The binder covers a mostly loop-built surface of a bacterial protein from the low molecular weight phosphatase family. The patch is rich in prolines and basic side chains, with a short helix at one edge.

Target sequence: MKTVLFLCTGNYYRSRYAEILFNAKAVEMGLEWNAVSRGLAPDPRNPGPMFRDTMKALQKQGISVENHLRLPMKVTEADFESNDHVVAVKEAEHRPMILRNFPQWLDQVEFWHVHDLDCCGPDEAFPHLDREVAALLLRLNDAIREPST

Starting binder, a 64-residue minibinder: MEYSDEEILRAVAMLAFEYELKDVPADEAEEKLSEFVKEKFGISFDEYIEKKADWIENGGKYIR

The predicted pose of the binder on its target:
């Protein structure tokens, strides 16, 4: 079982959405990949374990959220070491944070450009994440079918 | 009976999760969570937030 690590700042909104969506779709596809998520700087004052709009968007896709109850988790060096692929959801926001705290891993991170609530609402972020997660799943599925490398 | 930090955090997180699912307004949910924390565990909401911050930084385990 290979693993993807999704990163955002809070591990409350974007990375939780990506993690849960990825895992649901990987099961549907029979893909031998799993996702986890972490935050580069979680805020303990965020209400609940997960953003309500994240829960609603997943429920609209028929994905149960009750099995994903946990507090946000701050990323550690071990998380980079134990995951086969690392994605940070917004380069402009996350590249400086990773450079500061995890510079040896920076060149191994795939960056997306999914805006936080400070720029856009969930109505733009979730469709963007849907497209990025789907594209990633297809790439990982194709890599499994290439046994010579 | 004394409660561990993990027991406190799990109980509050489950209630907060329920409020999110029921679309309880954030200010109302915070007030209810503060009352719950004080009544059930005898600590202030600020003390709860400090425990949560420490857990997020150092504990990081699944609640369920």
């Amino acid at each position: 079982m290979k693993t993807v690590l999704f990163l955002c700042t809070g591990n409350y909104y974007r990375s939780r959405y990506a993690e849960i969506l990825f895992n649901a779709k990987a099961v549907e596809m029979g893909l031998e990949w799993n996702a986890v998520s972490r935050g580069l700087a979680p805020d303990p004052r965020n209400p609940g374990p997960m953003f309500r709009d994240t829960m609603k968007a997943l429920q609209k896709q028929g994905i149960s959220v009750e099995n994903h109850l946990r507090l946000p988790m701050k990323v550690t060096e071990a998380d980079f070491e134990s995951n086969d692929h690392v994605v940070a959801v917004k380069e402009a926001e996350h590249r400086p944070m990773i450079l500061r705290n995890f510079p040896q891993w920076l060149d191994q991170v795939e960056f997306w450009h999914v805006h936080d609530l400070d720029c856009c609402g969930p109505d733009e972020a979730f469709p963007h994440l849907d497209r990025e997660v789907a594209a990633l799943l297809l790439r990982l599925n194709d890599a499994i079918r290439e046994p010579s490398t | 009976m004394e409660y561990s930090d993990e027991e406190i955090l799990r109980a509050v997180a489950m209630l907060a999760f329920e409020y999110e699912l029921k679309d309880v307004p954030a200010d109302e949910a915070e007030e209810k969570l503060s009352e719950f924390v004080k009544e059930k565990f005898g600590i202030s909401f600020d003390e709860y937030i400090e425990k949560k911050a420490d857990w997020i930084e150092n504990g990081g385990k699944y609640i369920r």

All structures and binding effects here are inferred by computation, and none is measured. Each variant substitutes binder residues in the current lead, which at first is the starting design.

Q: The starting design cannot be placed reliably on the target, so Met14 in helix 1 and the terminal Arg64 have no known partners. Is a variant with Met14 to Leu and Arg64 to Leu worth pursuing?

A: Yes, it is predicted to bind better and becomes the current lead. Leu64 rests against target Leu69, while Leu14 makes no lasting contact. The hydrophobic pairing probably helps, though the substitutions are not tested separately.

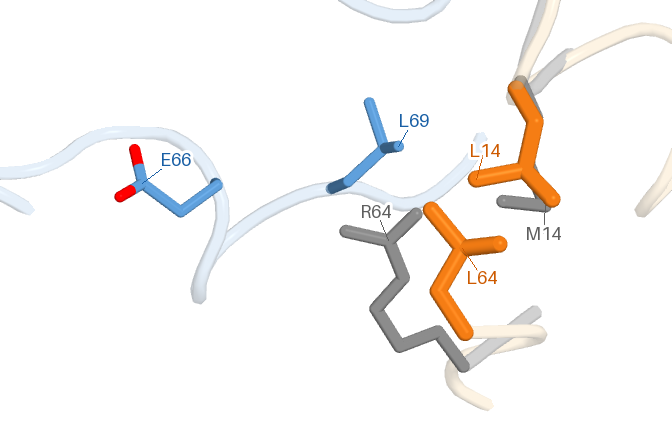
Arg64 to Leu and Met14 to Leu near target Glu66 and Leu69, with old side chains gray, new ones orange and target residues blue. The close-ups each come from a single predicted structure, whose polar contacts are dashed; some don't hold up in repeat predictions, and the text doesn't count them.

Q: In helix 3, Ile49 lies against target Pro44 and Arg45. Ile56 touches target Pro42, Pro44, Pro72 and Met73 and shares a backbone hydrogen bond with Lys74. Do Ile49 to Glu and Ile56 to Asp strengthen or weaken binding?

A: They weaken predicted binding greatly, and no reliable pose remains. Carboxylates likely pay heavily to shed water against these proline rings.

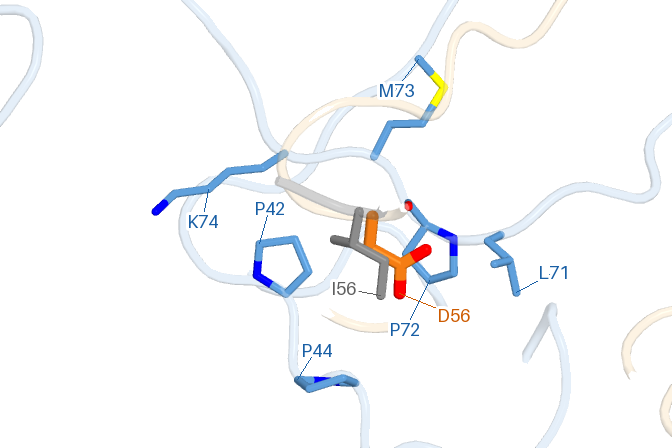
Ile56 to Asp, laid onto the earlier design's pose, near target Pro42, Pro44, Pro72 and Met73.

Q: Next to the proline-facing Ile56, Glu57 leans on target Lys74. Are Ile56 to Pro and Glu57 to Arg tolerated?

A: No, much predicted affinity is lost, along with any dependable placement. Proline may distort helix 3, and arginine may repel the target lysine.

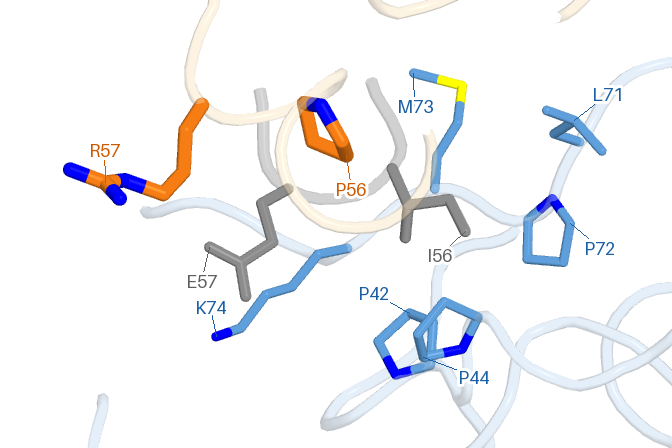
Ile56 to Pro and Glu57 to Arg near target Pro42, Pro44 and Lys74.

Q: Ile49 covers target Pro44 and Arg45, and Tyr62, in the binder's tail, contacts target Arg70. Are Ile49 to Tyr and Tyr62 to Met worth pursuing?

A: Not for predicted binding, which stays about the same. Tyr49 keeps the same partners. Met62 meets target Leu71 with a backbone hydrogen bond, and Leu64 forms one with target Leu69. Binder Leu9 and Lys52 leave Leu71, however, so gains and losses may cancel.

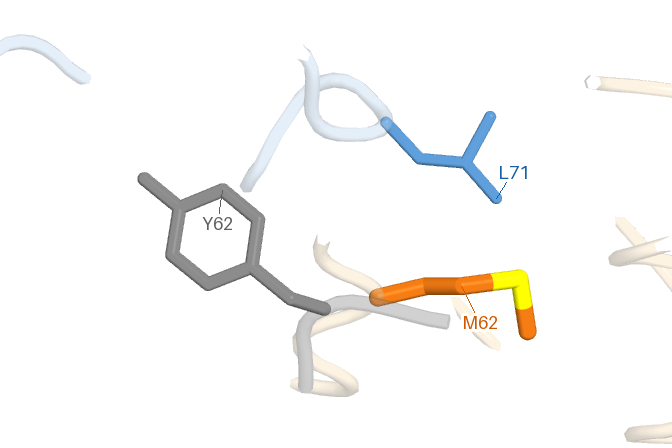
Tyr62 to Met beside target Leu71, with the old binder laid onto the new pose.

Q: Ala13 grazes target Pro49, and Tyr19 grazes target Arg52. Binder Lys52 hydrogen-bonds to the target backbone at Pro44 and Asn46 and touches Pro44 and Leu71. Do Ala13 to Thr, Tyr19 to Asn and Lys52 to Phe make a stronger or weaker binder?

A: Much weaker by prediction, with no trustworthy pose. A phenyl ring cannot replace lysine's hydrogen bonds, which makes position 52 the likeliest of the three causes.

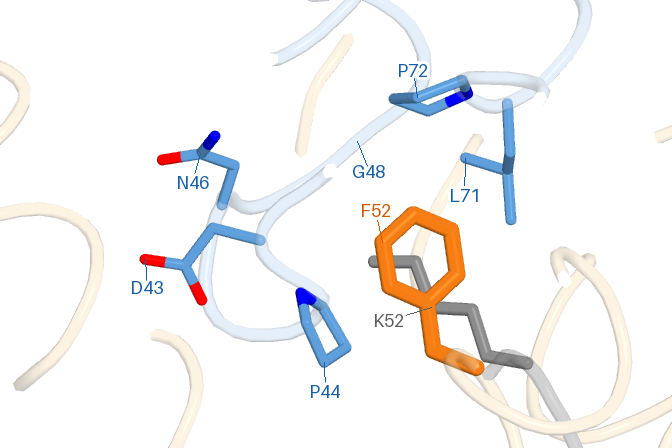
Lys52 to Phe near target Pro44, Asn46 and Leu71.

Q: In helix 1, Phe17 contacts target Met55, Val65 and Leu69, while Glu20 touches target Met55 and forms a salt bridge with Arg52. In the tail, Ile63 rests on target Leu71. Are Phe17 to Tyr, Glu20 to Gln and Ile63 to Gln tolerated?

A: Yes, predicted affinity even improves, and this variant becomes the current lead. Tyr17 sits against target Pro49, Met55 and Leu69. Gln20 gives up the salt bridge but hydrogen-bonds to the backbone of target Met50, and Gln63 only brushes target Asn67 and Leu69. An amide can donate to a backbone carbonyl where a carboxylate cannot, which may contribute to the joint gain.

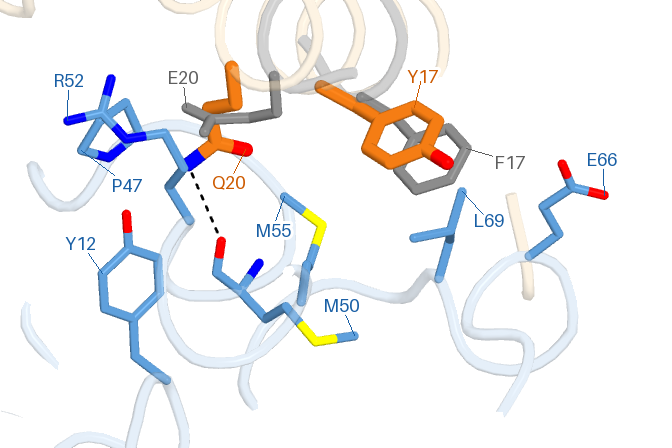
Glu20 to Gln and Phe17 to Tyr near target Met50, Arg52, Met55 and Leu69.

Q: Loop residue Val24 now has no persistent partner, and Tyr62 just reaches target Arg70. Are Val24 to Met and Tyr62 to Leu worth pursuing?

A: Yes, predicted binding is far better, so both are carried into a new lead. Met24 lightly touches target Arg52. Leu62 lies against target Leu71 and pairs with its backbone, Lys61 meets target Met73, and Gln63 hydrogen-bonds to the target backbone at Asn67 and Leu69. The tail seems to settle along the target loop. Met62 made the same backbone bond without a gain, so that bond alone is unlikely to explain this one.

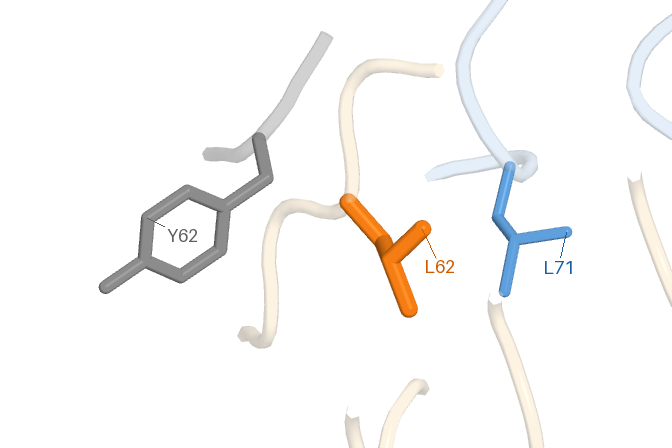
Tyr62 to Leu beside target Leu71.

Q: In helix 3, Lys51 has no regular target contact, and Trp55 skims target Leu71. Do Lys51 to Arg and Trp55 to Phe strengthen or weaken binding?

A: Neither; the prediction is on par with the current lead. Arg51 stays unengaged, while Phe55 and binder Leu9 close in on Leu71 without evident benefit.

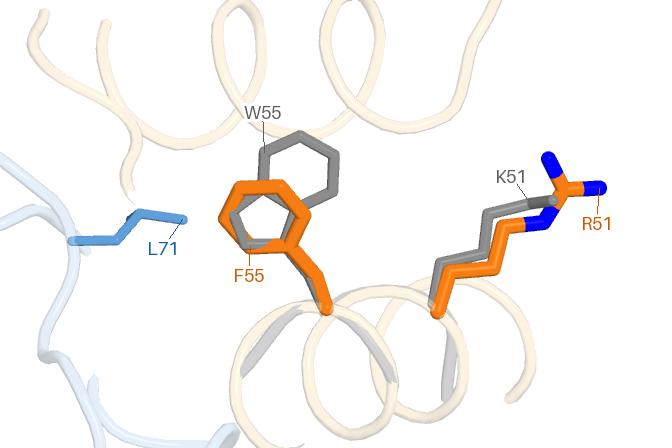
Trp55 to Phe and Lys51 to Arg, with target Leu71.

Q: Ala53 sits against target Pro44, and Trp55 is at the fringe of target Leu71. Are Ala53 to Lys and Trp55 to Phe tolerated?

A: Yes, with predicted affinity essentially unchanged, so the lead stays. Phe55 again contacts Leu71. Lys53 still touches Pro44, perhaps through its hydrocarbon stem.

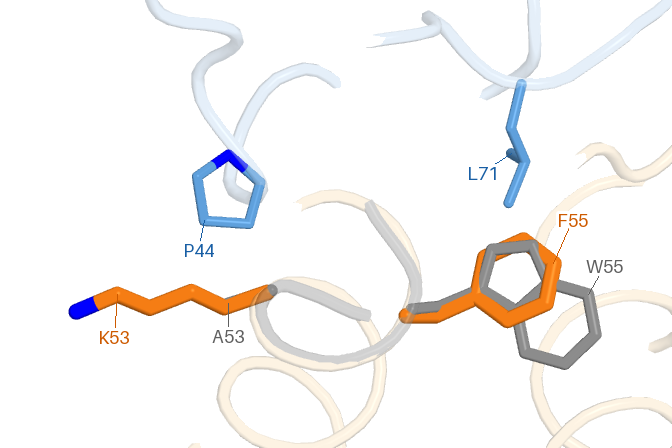
Ala53 to Lys and Trp55 to Phe near target Pro44 and Leu71.

Q: Lys38 in helix 2 has no stable target partner, whereas Glu57 lies along target Lys74 in a salt bridge. Are Lys38 to Arg and Glu57 to Asp worth pursuing?

A: Not for predicted binding, which hardly moves. Arg38 finds no partner either. Asp57 loses the packing but keeps the salt bridge, suggesting that charge matters more than length here.

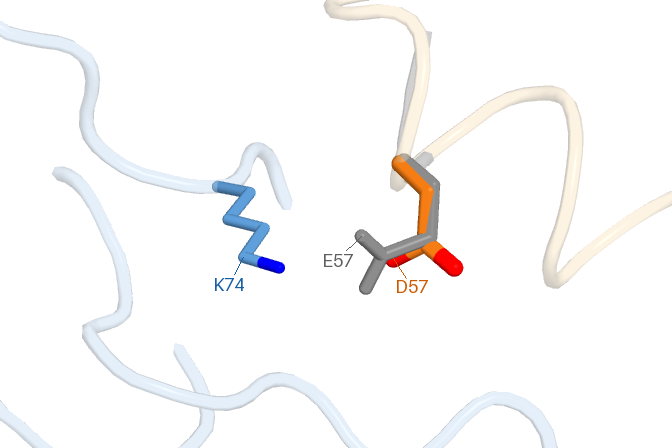
Glu57 to Asp beside target Lys74.

Q: Lys61 rests on target Met73, and Gln63 hydrogen-bonds to the target backbone at Asn67 and Leu69. Do Lys61 to Arg and Gln63 to Phe give a stronger or weaker binder?

A: Neither; they are modelled as about level with the current lead. Arg61 keeps Met73. Phe63 lies against target Arg70, which may compensate for the missing hydrogen bonds.

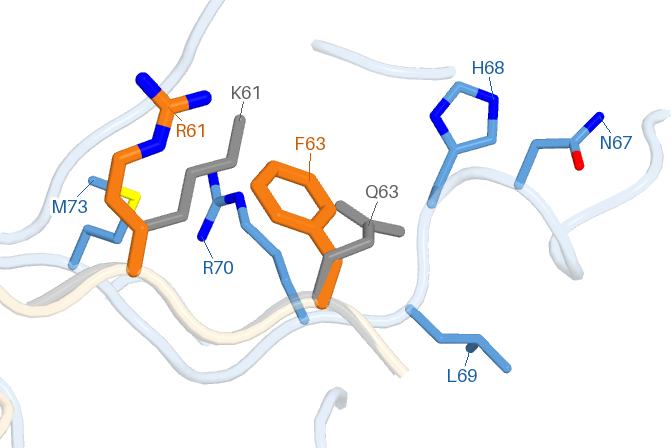
Gln63 to Phe and Lys61 to Arg near target Asn67, Leu69, Arg70 and Met73.

Q: Ile49 contacts target Pro44 and Arg45, and Ile56 now contacts target Pro42. Are Ile49 to Val and Ile56 to Val tolerated?

A: No, predicted affinity falls. Both valines keep those partners, and binder Asp46 gains a salt bridge with Arg45, but binder Lys52 loses its hydrogen bond to Pro44. The shorter side chains may seat helix 3 less snugly.

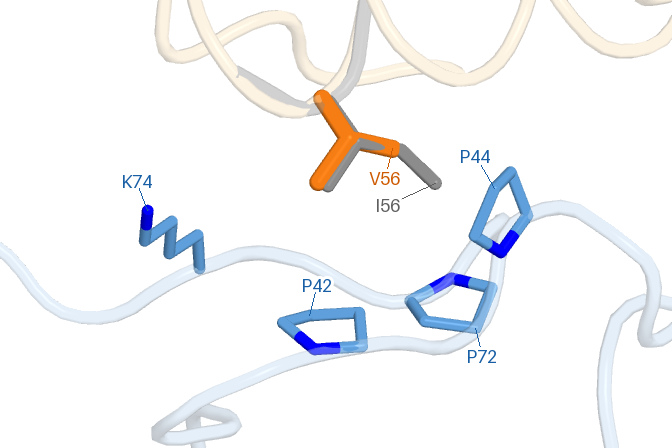
Ile56 to Val near target Pro42, Pro44, Pro72 and Lys74.

Q: Tyr17 touches target Pro49, Met55 and Leu69. Lys52 bonds to the target backbone at Pro44 and Asn46, and Ala53 abuts Pro44. Are Tyr17 to Phe, Lys52 to Pro and Ala53 to Leu worth pursuing?

A: No, predicted binding is far worse. Phe17 and Leu53 retain their partners, but Pro52 touches Pro44 without the hydrogen bonds. That loss, with proline's strain on the helix, is the most plausible cause.

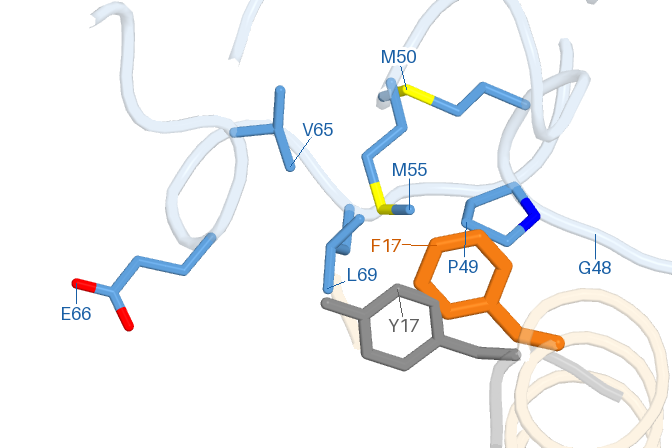
Tyr17 to Phe near target Pro49, Met55 and Leu69.

Q: Ile56 lies against target Pro42. Leu64 contacts target Pro49 and Leu69 and pairs with the Leu69 backbone. Do Ile56 to Leu and Leu64 to Arg strengthen or weaken binding?

A: They weaken it sharply in the prediction, and the pose becomes uncertain. The starting design also had Arg64 and lacked a clear pose, hinting that this spot needs a hydrophobic residue. Leucine's different branching at 56 could also contribute.

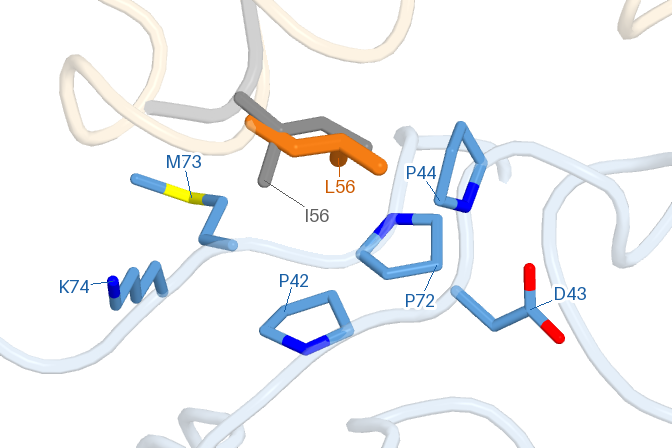
Ile56 to Leu near target Pro42, Pro44 and Pro72.

Q: Tyr17 covers target Pro49, Met55 and Leu69. Lys52 bonds to the target backbone at Pro44 and Asn46, as Gln63 does at Asn67 and Leu69. Are Tyr17 to Arg, Lys52 to Gln and Gln63 to Asp tolerated?

A: No, predicted affinity drops steeply. Gln52 preserves the hydrogen bonds, though without a charge. Arg17 gains a salt bridge with target Glu66 but leaves Met55, and Asp63 only grazes target Leu69 and Arg70. The new ion pair apparently cannot offset the combined losses.

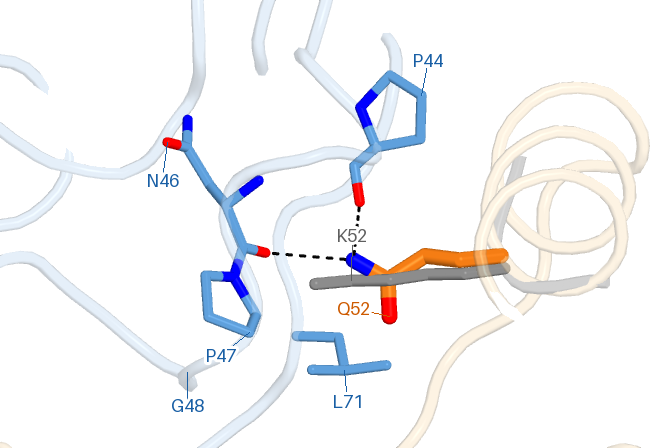
Lys52 to Gln near target Pro44 and Asn46.

Q: Leu21 in helix 1 makes no sustained target contact, and Trp55 brushes target Leu71. Are Leu21 to Val and Trp55 to Phe worth pursuing?

A: Not for predicted binding, which is about unchanged. Val21 remains uninvolved, and Phe55 and Leu9 meet Leu71. Extra packing there again seems to add little.

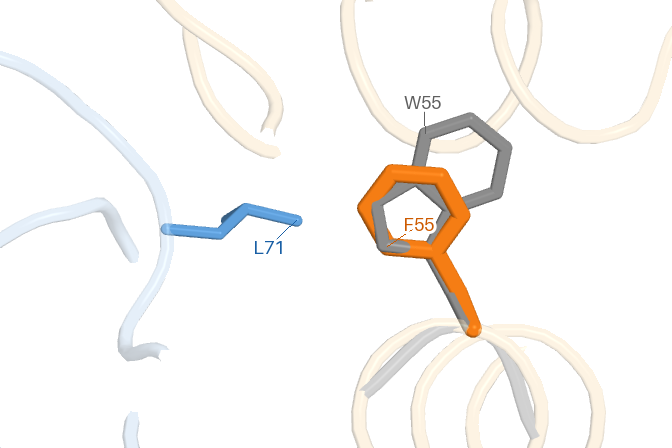
Trp55 to Phe beside target Leu71.

Q: Glu57 forms a salt bridge with target Lys74, Leu62 pairs with target Leu71, and Gln63 bonds to the target backbone at Asn67 and Leu69. Do Glu57 to Ala, Leu62 to Ile and Gln63 to Asn make a stronger or weaker binder?

A: Weaker, by prediction. Ile62 keeps leucine's contacts, but Ala57 cannot form the salt bridge, and the shorter Asn63 misses the hydrogen bonds. Either loss could be responsible.

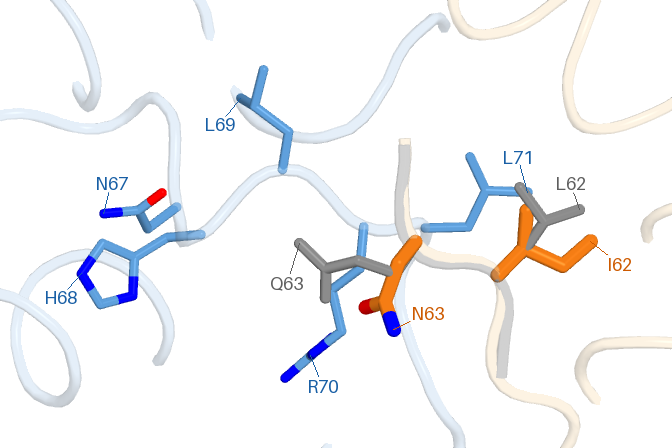
Leu62 to Ile and Gln63 to Asn near target Asn67, Leu69 and Leu71.

Q: Leu9 skims target Leu71, and Met24 skims target Arg52. Gln20 hydrogen-bonds to target Tyr12 and the Met50 backbone while touching Arg52 and Met55. Are Leu9 to Met, Gln20 to Arg and Met24 to Val tolerated?

A: No, the predicted loss of affinity is large. Met9 contacts Leu71, but Val24 has no regular partner. Arg20 keeps Tyr12, loses Met50 and Met55, and puts a positive charge against target Arg52, which is probably unfavorable.

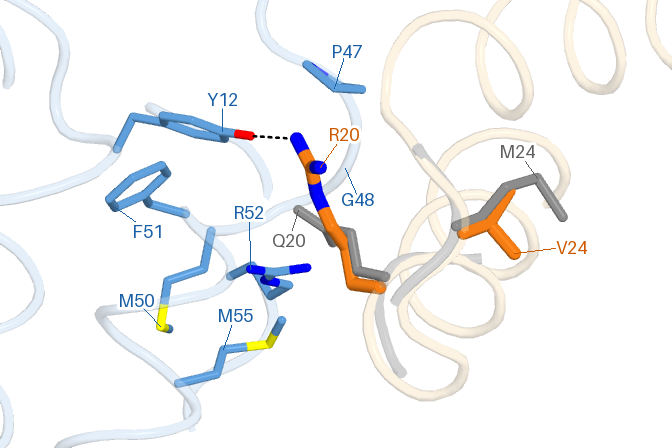
Gln20 to Arg and Met24 to Val near target Tyr12, Met50, Arg52 and Met55.

The best design overall is the lead that gained Met24 and Leu62, and it also carries Leu14, Tyr17, Gln20, Gln63 and Leu64. It has a confidently modelled interface and is predicted to bind far better than the start.

Final binder: MEYSDEEILRAVALLAYEYQLKDMPADEAEEKLSEFVKEKFGISFDEYIEKKADWIENGGKLQL

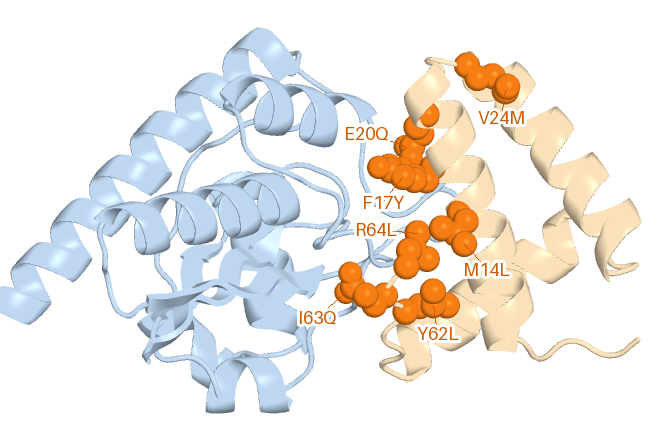
The final complex, with the target pale blue, the binder pale orange and side chains that differ from the start as orange spheres.

The predictions favor three areas of contact, although grouped substitutions leave individual roles inferred. Around helix 1, they favor an aromatic ring at binder position 17 against target Pro49, Met55 and Leu69, and glutamine at 20 to reach Tyr12 and the Met50 backbone. Binder Ala16 meets target Pro47, and Asp23 pairs with target Arg52 and Lys56.

On helix 3, they favor sizeable hydrophobic residues over target Pro44 and Pro42: isoleucine or tyrosine at 49 and isoleucine at 56. Lysine at 52 engages the target backbone, and either acid at 57 pairs with target Lys74.

In the tail, they favor leucines at 62 and 64, which lie against target Leu71 and Leu69 and bond to their backbones. Between them, either glutamine or phenylalanine serves at 63.

The predictions argue against charges at binder positions 17, 49, 56 and 64, proline within helix 3, arginine facing the target's basic residues, and shortened side chains at 49, 56 and 63.